# Side-chain substitutions in a minibinder against a response regulator

The target was a response regulator from Gammaproteobacteria, and the sequence used may represent just one domain of it.

Target sequence: MTSKPFSLNKAFKELLQRVEGTSIKRKELIQLATSTTELNLVQSTRFIAKNVNILTTKNLITASGERNARTYHFSDSLLMLLDQKTCDSKPNDVCHTENEVRQQETLLKIEEAKTSTELKMILGEIEAYRDFLTKYPANRQIIQKLLHQTKEQSTQLYGRLNALKKVIQETNMKSDKAC

The starting design was a minibinder of 72 residues: SPLADRYLAEALRLAREHLRLREAGLVGSAEFRRRLEDAEMSFRMYNLWRDQEAPASPEEREYLGVARRLRQ

This is the structural model for those sequences.
């Protein structure tokens, strides 16, 4: 329908990209706007209110807390849009479809990185258990049980990581072919 | 084991690909590092599942040779 081509205000997108984490208090966002733009406090308050209302209507942001202590929570869809390279103007309708593909690719790459980090942590835990087996013979049975469980977990994470890599690779191939 | 064999084959594939790209001068610094990390990850998985008492296979020795060249 006609709401497909949503375009986030460029200045507001740049402001949100400076937020650390997935949420921010309203006062902190206004202060951030005042400190990073030429807007004064009154202007920043209106700018934030207008743009947050637009995102809330699109279900890209949710607010929690009382009227004077609101916290804004970024949706996964909004986080994907913020990680995306911004075009000042839309090149054409073809760029619209490619933009959606690039948004999904960015989410997949984020998930791949998280899974890779988790696997690295699990492999470090396994190495620790192997070291413990030589140092704590009285606890051998418990350590062996933990080692086995953690090795199975590492295999599951590796499989998930490999699946993410294959989906990313296939997505890139289809995008290239479609162009 | 068949699982260990798969991990080693993947580690070799990634290491050979990375070496080939380096020798051809087709490297981006971040992509180049990431591929080496992926190869090392697969080799660590191989070491978890290999027969620890078995001698190194020809494939394992090849991987170690390639990995050494990549780190030079």
């Amino acid at each position: 329908m006609t709401s497909k081509p949503f375009s986030l205000n460029k200045a507001f997108k740049e402001l949100l990209q400076r937020v650390e984490g997935t949420s921010i208090k309203r006062k902190e966002l206004i202060q951030l706007a005042t400190s990073t733009t030429e807007l004064n406090l009154v202007q920043s308050t209106r700018f934030i209110a207008k743009n947050v209302n637009i995102l809330t209507t699109k279900n890209l942001i949710t607010a929690s807390g009382e009227r004077n202590a609101r916290t804004y929570h970024f949706s996964d869809s909004l986080l994907m849009l913020l990680d995306q390279k911004t075009c000042d103007s839309k090149p054409n309708d073809v760029c619209h479809t490619e933009n959606e593909v690039r948004q999904q690719e960015t989410l997949l790459k984020i998930e791949e990185a998280k899974t890779s980090t988790e696997l690295k942590m699990i492999l470090g835990e396994i190495e620790a258990y192997r070291d413990f087996l030589t140092k704590y013979p009285a606890n051998r049975q418990i350590i062996q049980k933990l080692l086995h469980q953690t090795k199975e977990q590492s295999t599951q994470l590796y499989g998930r990581l490999n699946a993410l890599k294959k989906v990313i690779q296939e997505t890139n191939m289809k995008s290239d072919k479609a162009c | 084991s068949p699982l260990a064999d798969r991990y080693l084959a993947e580690a070799l594939r990634l290491a050979r690909e990375h070496l080939r790209l380096r020798e051809a001068g087709l490297v981006g610094s971040a992509e180049f590092r990431r591929r080496l990390e992926d190869a090392e990850m697969s080799f660590r998985m191989y070491n978890l599942w290999r027969d620890q008492e078995a001698p190194a296979s020809p494939e394992e020795r090849e991987y170690l040779g390639v990995a050494r060249r990549l780190r030079q």

All structures and binding effects described here were predicted by computation, and none was measured in a laboratory.

The starting design laid its second helix against a helical surface of the target. Binder residues E37 and D38 formed salt bridges with target K120 and K165, respectively. Next along the helix, M41 rested against target L119, K120 and L123, S42 hydrogen-bonded to target Y158, R44 leaned on target L123, and M45 lay against target S154 and Y158. Further on, L48 touched target L123 and I126 and made a backbone hydrogen bond to target K151, while W49 lay along that lysine and hydrogen-bonded to target T155. From the binder's first helix, Y7 also reached target Y158.

Each variant was made from, and compared with, the best design so far, called the parent. Substitutions always refer to the binder.

## 1. L3F

Replacing L3, in the first helix, with phenylalanine left predicted binding about the same. The leucine had only grazed target T155, and the phenylalanine found no lasting partner on the target. Elsewhere, binder D38 settled against target K165. Position 3 appeared too peripheral for a larger hydrophobic side chain to matter, and the starting design remained the parent.

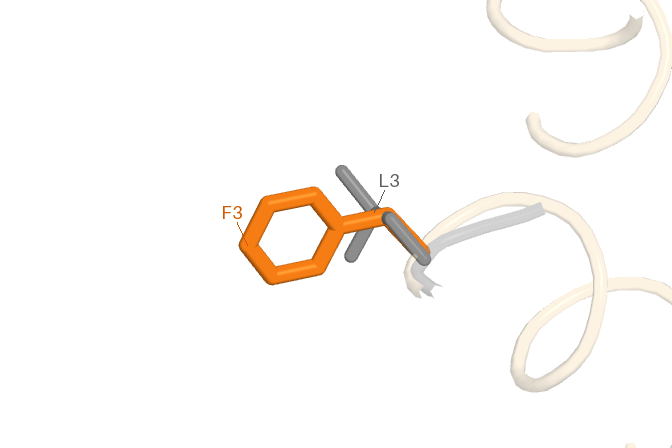
L3F, with the old side chain in gray and the new one in orange; target residues, blue in close-ups, are too distant to be drawn here. Throughout, dashed lines are the polar contacts of just the one model drawn; the discussion ignores those that don't recur across predictions.

## 2. M45K

M45K, in the second helix, caused a large predicted loss. The methionine had lain against target S154 and Y158 in the middle of the interface. With lysine there, the binder could not be placed reliably, so its new contacts were unknown. Lysine is long and flexible like methionine but ends in a positive charge, and the cost of burying that charge away from water was a plausible cause. M45 was kept.

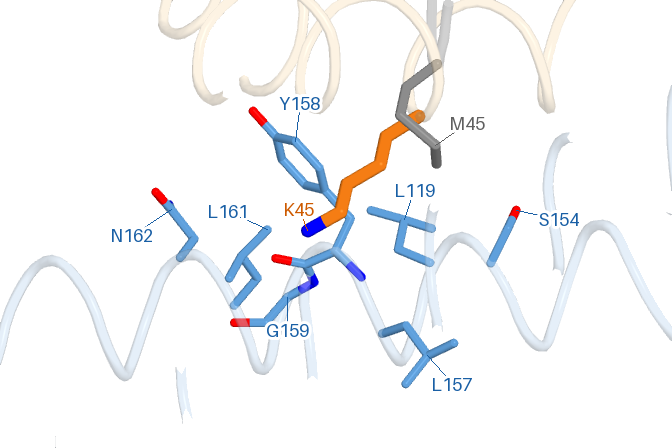
M45K laid onto the parent's pose, among target residues including L119, S154, Y158 and L161.

## 3. Y7W

A predicted loss followed when Y7, in the first helix, became tryptophan. Both rings rested against target Y158, but with tryptophan the binder shifted, and binder M41 came into contact with Y158 as well. The larger ring may have been accommodated only by moving the rest of the interface into a less favorable position. The parent kept its tyrosine.

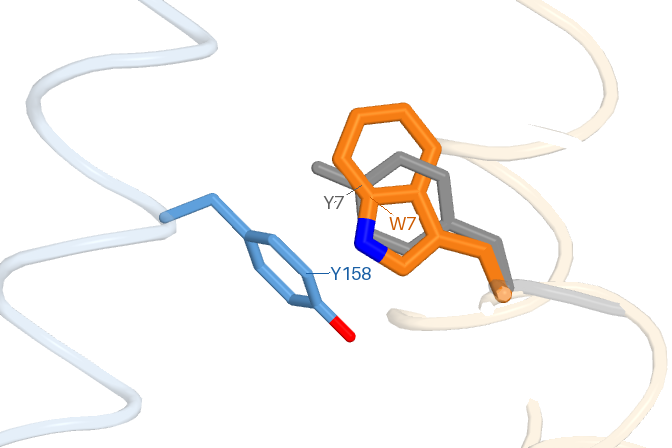
Y7W beside target Y158, with the parent laid onto the variant's pose.

## 4. S42F

Phenylalanine in place of S42, in the second helix, gave neither a clear predicted gain nor a loss. The serine's hydrogen bond to target Y158 was replaced by nonpolar contact with the same residue, and the binder moved. Its D38 exchanged the salt bridge with target K165 for a hydrogen bond to target S116, and its M45 drew away from target S154 and Y158. Meanwhile, binder L3 reached target Y158 and binder L48 reached target R130. These changes seemed to cancel, and the substitution was not carried forward.

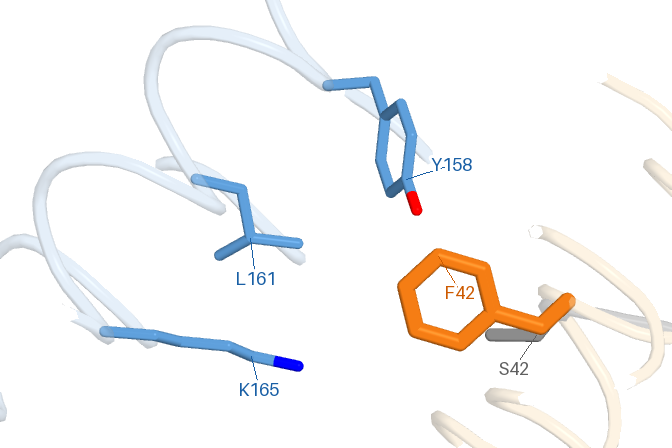
S42F with target Y158, L161 and K165, the parent laid onto the variant's pose.

## 5. M41W

Enlarging M41, in the second helix, to tryptophan brought a predicted loss. The tryptophan retained the methionine's contacts with target L119, K120 and L123 and extended to target L161. However, the pose changed: binder S42 lost its hydrogen bond to target Y158, and binder M45 left target S154 and touched T155 instead. The rigid ring probably disturbed its neighbors more than its added hydrophobic contact could repay. Methionine stayed.

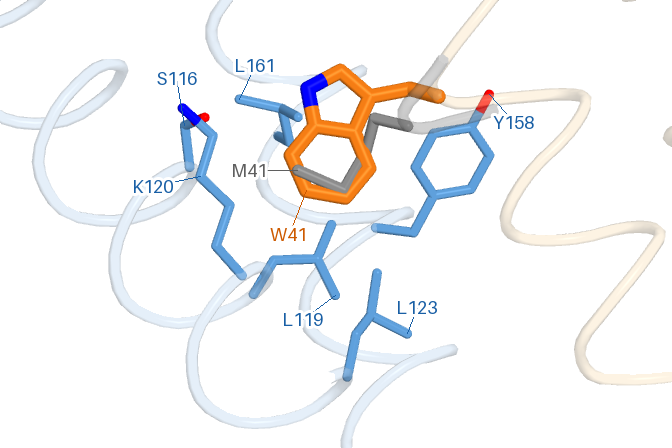
M41W surrounded by target S116, L119, K120, L123, Y158 and L161.

## 6. L48Y

The substitution L48Y, late in the second helix, produced a large predicted loss. Leucine had sat against target L123 and I126, with a backbone hydrogen bond to target K151. No dependable arrangement of the complex emerged for the tyrosine variant, so any explanation was tentative. A long, rigid ring with a polar tip may simply not have fitted the available space. The parent was unchanged.

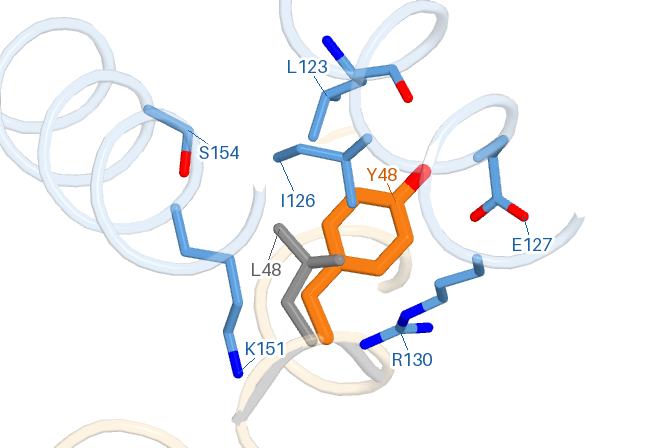
L48Y laid onto the parent's pose, near target L123, I126, E127, R130, K151 and S154.

## 7. L48V

Valine at the same position produced a large predicted gain. Compared with leucine, V48 gave up target L123, kept I126 and nestled against K151, while its backbone hydrogen bond switched from target K151 to R130. Other binder residues also gained partners: N47 made a backbone hydrogen bond to target R130, Q52 in the following loop lay against that arginine, and M41 reached target Y158.

Valine is one carbon smaller than leucine and still nonpolar. It probably let this end of the helix seat more snugly near target R130, which would explain why removing atoms improved contacts beyond the substituted residue. The L48V variant became the parent.

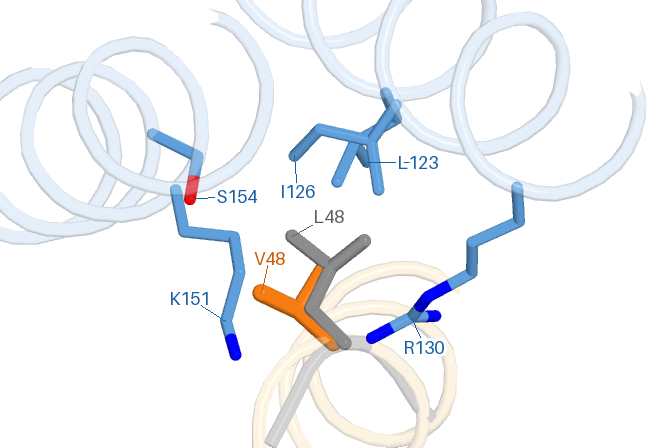
L48V with target L123, I126, R130, K151 and S154, the earlier binder laid onto the variant's pose.

## 8. S29P

Changing S29, early in the second helix, to proline gave a predicted gain. Neither residue made persistent contact with the target, so the contacts did not explain the result. Proline restricts the backbone and is often well suited to the first turn of a helix, so it may have steadied the binder's own fold. The substitution was retained, making the parent S29P/L48V.

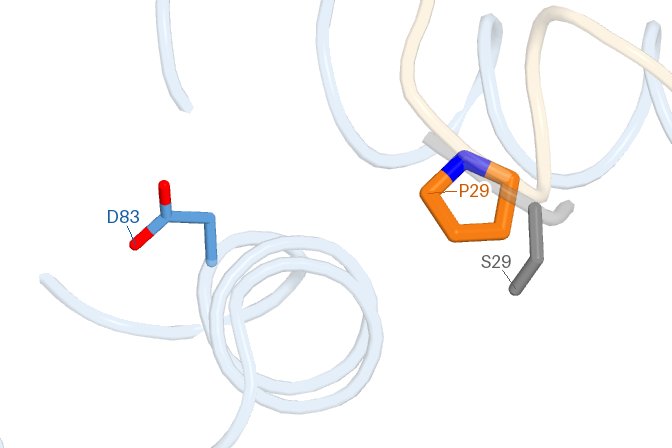
S29P, shown with target D83.

## 9. V48Q

A large predicted loss came from replacing V48 with glutamine. The glutamine touched target L123 and I126, hydrogen-bonded to target R130, and made backbone hydrogen bonds to both R130 and K151. Binder E37 also formed a salt bridge with target K120. In exchange, binder N47 lost its backbone hydrogen bond to target R130, M41 left target Y158, and M45 left target T155.

The longer, polar side chain seemed to undo the seating that valine had allowed. New hydrogen bonds need not compensate for that, since polar groups must give up bonds to water to form them. V48 was kept.

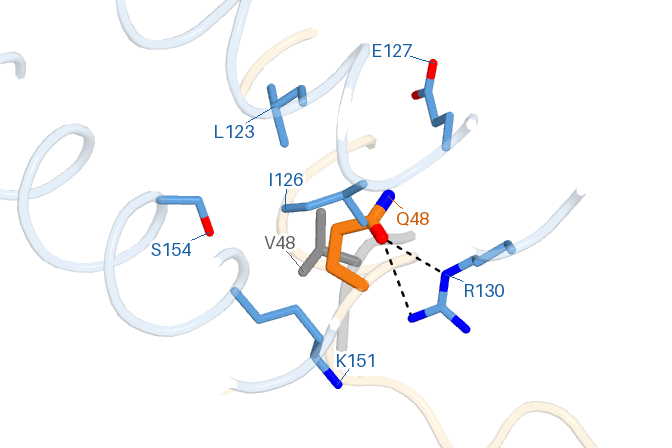
V48Q among target L123, I126, E127, R130, K151 and S154.

## 10. V48E

Glutamate at position 48 likewise caused a large predicted loss. It maintained contact with target I126 and formed a salt bridge with target R130, but it also brought its negative charge close to target E127. The binder shifted, and its M41, M45 and N47 lost the same contacts as in the glutamine variant. Repulsion may have contributed, but uncharged glutamine had also fared badly, so length and polarity were the likelier shared problem. The parent again kept valine.

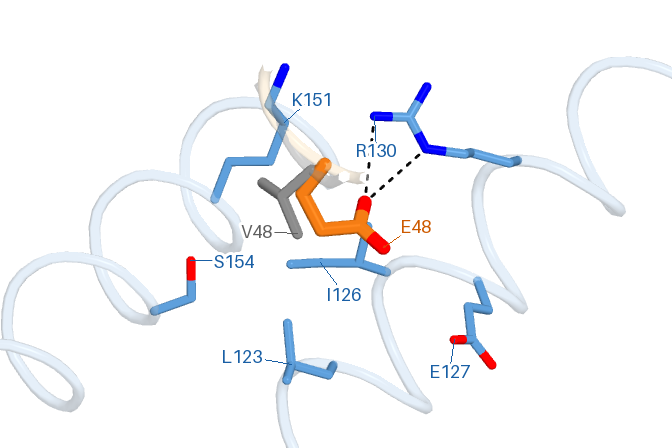
V48E among target L123, I126, E127, R130, K151 and S154.

## 11. S42N

Exchanging S42 for asparagine led to a predicted loss. Asparagine preserved the hydrogen bond to target Y158 and also pressed against that residue. Along the binder's helix, however, M41 parted from target Y158, M45 from target T155, and W49 from target E152.

Size alone was an unlikely explanation, because the larger phenylalanine had been tolerated, although in an earlier parent. The amide may have engaged target Y158 in a geometry that suited the neighboring side chains less well. Serine was retained.

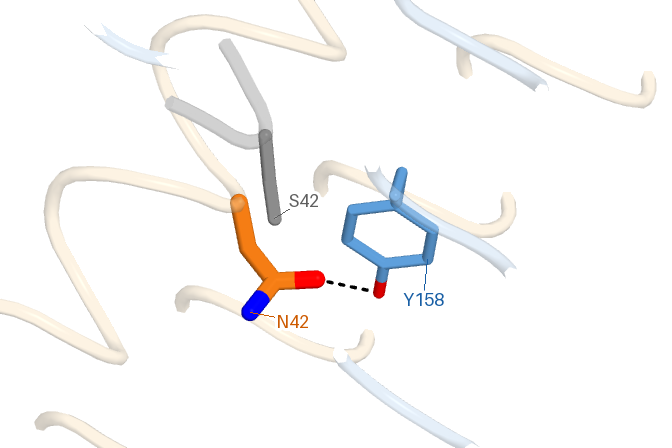
S42N next to target Y158.

## 12. M45N

With asparagine in place of M45, the predicted loss was large. In this parent the methionine spanned target S154, T155 and Y158, whereas asparagine reached only Y158. Binder M41 also lost target Y158, and binder W49 lost target E152. A short, polar side chain probably left this central site underfilled and placed an amide where nonpolar surface was preferred. The substitution was dropped.

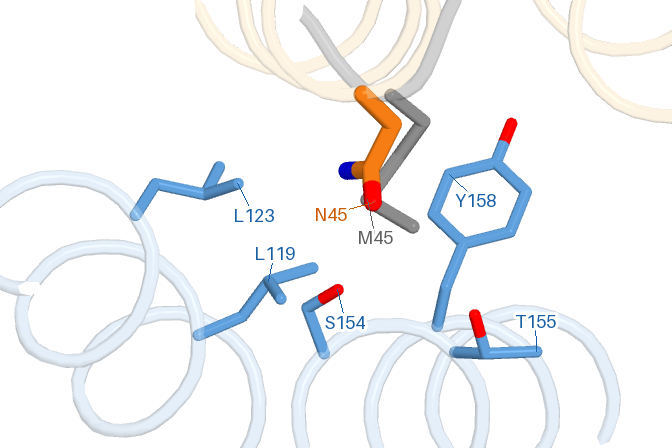
M45N with target L119, L123, S154, T155 and Y158.

## 13. D38F

D38F, in the second helix, made little difference to predicted binding. The aspartate's salt bridge with target K165 gave way to an aromatic ring lying against target Y158, L161, N162 and K165. The binder moved, and its M41 lost contact with target Y158. The broader nonpolar contact apparently just balanced what was surrendered, and the parent kept D38.

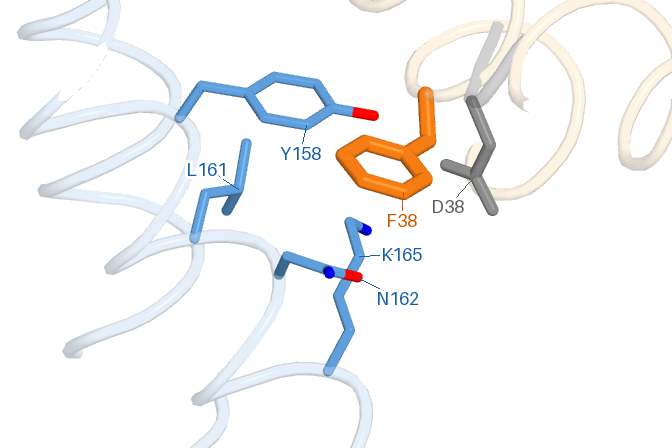
D38F with target Y158, L161, N162 and K165.

## 14. A39I

Predicted binding was essentially unchanged when A39, in the second helix, became isoleucine. Neither side chain engaged the target consistently. Successive residues in a helix point about 100 degrees apart, so a neighbor of the contacting residue D38 could easily face away from the interface, where added bulk would have little effect. Alanine stayed in the parent.

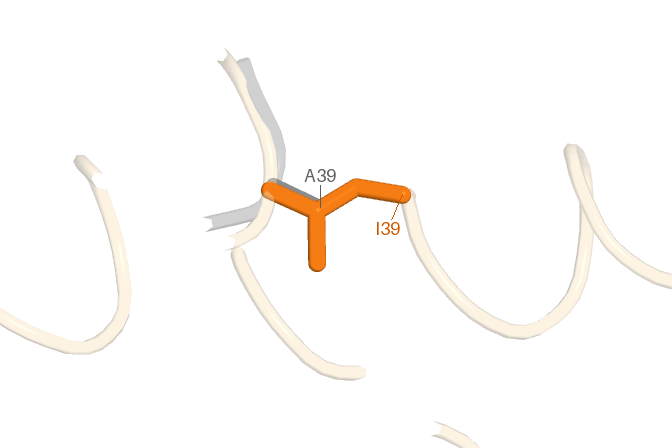
A39I, with no target residue near enough to be drawn.

## 15. M45L

Substituting leucine for M45 resulted in a large predicted loss. Leucine held on to target Y158 but touched target L123 in place of S154 and T155, and binder W49 lost its contact with target E152. Leucine is hydrophobic and close to methionine in volume, so those properties were evidently not enough. Together with the lysine and asparagine variants, this suggested that the site needed a side chain that was at once long, unbranched and nonpolar. M45 remained.

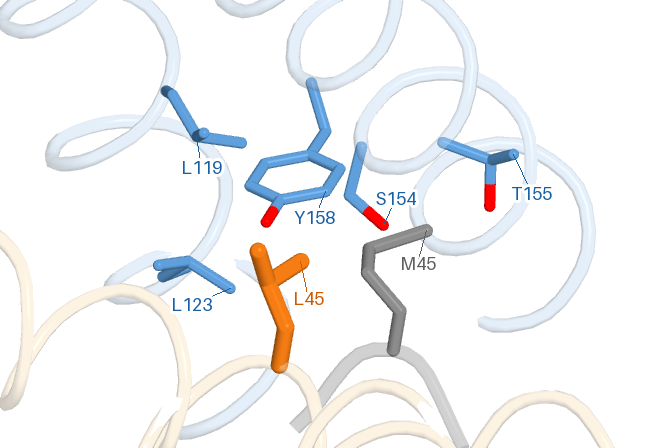
M45L with target L119, L123, S154, T155 and Y158.

## 16. W49Y

Tyrosine in place of W49, near the end of the second helix, gave a predicted loss. Like tryptophan, it lay along target K151 and hydrogen-bonded to target T155. It added a hydrogen bond to the backbone of K151 but no longer touched target E152. The broader surface of tryptophan was probably worth more than the extra polar interaction, and W49 was kept.

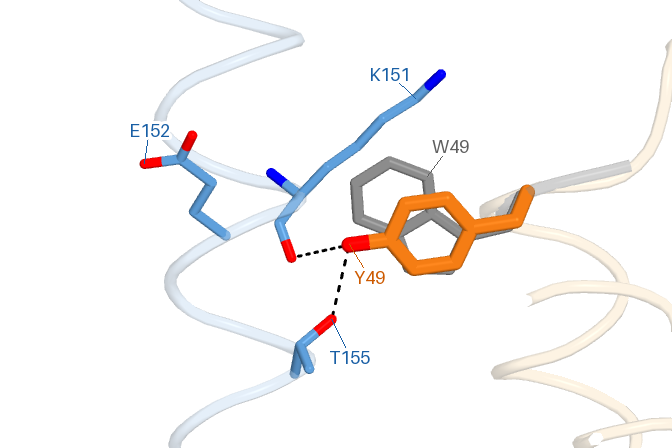
W49Y with target K151, E152 and T155, the parent laid onto the variant's pose.

## The final design and what the target wants

The best design of the series was S29P/L48V, which showed a large predicted gain over the start and a confidently modelled interface.

Final sequence: SPLADRYLAEALRLAREHLRLREAGLVGPAEFRRRLEDAEMSFRMYNVWRDQEAPASPEEREYLGVARRLRQ

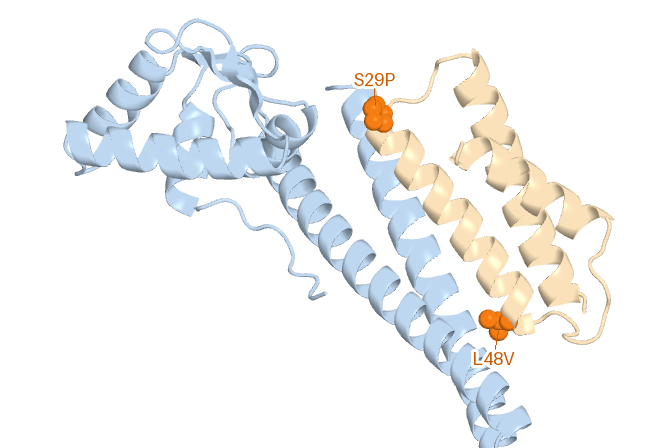
The whole final complex, with the target in pale blue, the binder in pale orange and the side chains changed by S29P/L48V as orange spheres.

The predictions favored a helix whose positions 41, 45, 48 and 49 carried the interface with closely fitted side chains. Flexible methionine was preferred at 41, against target L119, K120 and Y158, and especially at 45, across target S154, T155 and Y158. Position 48 did best with small, nonpolar valine against target I126 and K151, with binder N47, V48 and Q52 all engaging target R130. At 49, tryptophan offered a broad ring for target K151 and E152 and a hydrogen bond for T155.

Around this core, binder Y7 and S42 met target Y158, binder R44 touched target L123 and paired with E127, and binder D38 paired with target K165. Phenylalanine was tolerated at 38 or 42 without predicted benefit. Away from the interface, proline was favored at 29, while the changes at 3 and 39 mattered little.

The predictions argued against tryptophan at 7 or 41, asparagine at 42 and tyrosine at 49. They weighed most heavily against charged, short polar or branched replacements at 45, and against longer or polar side chains at 48, even where these added a hydrogen bond or a salt bridge.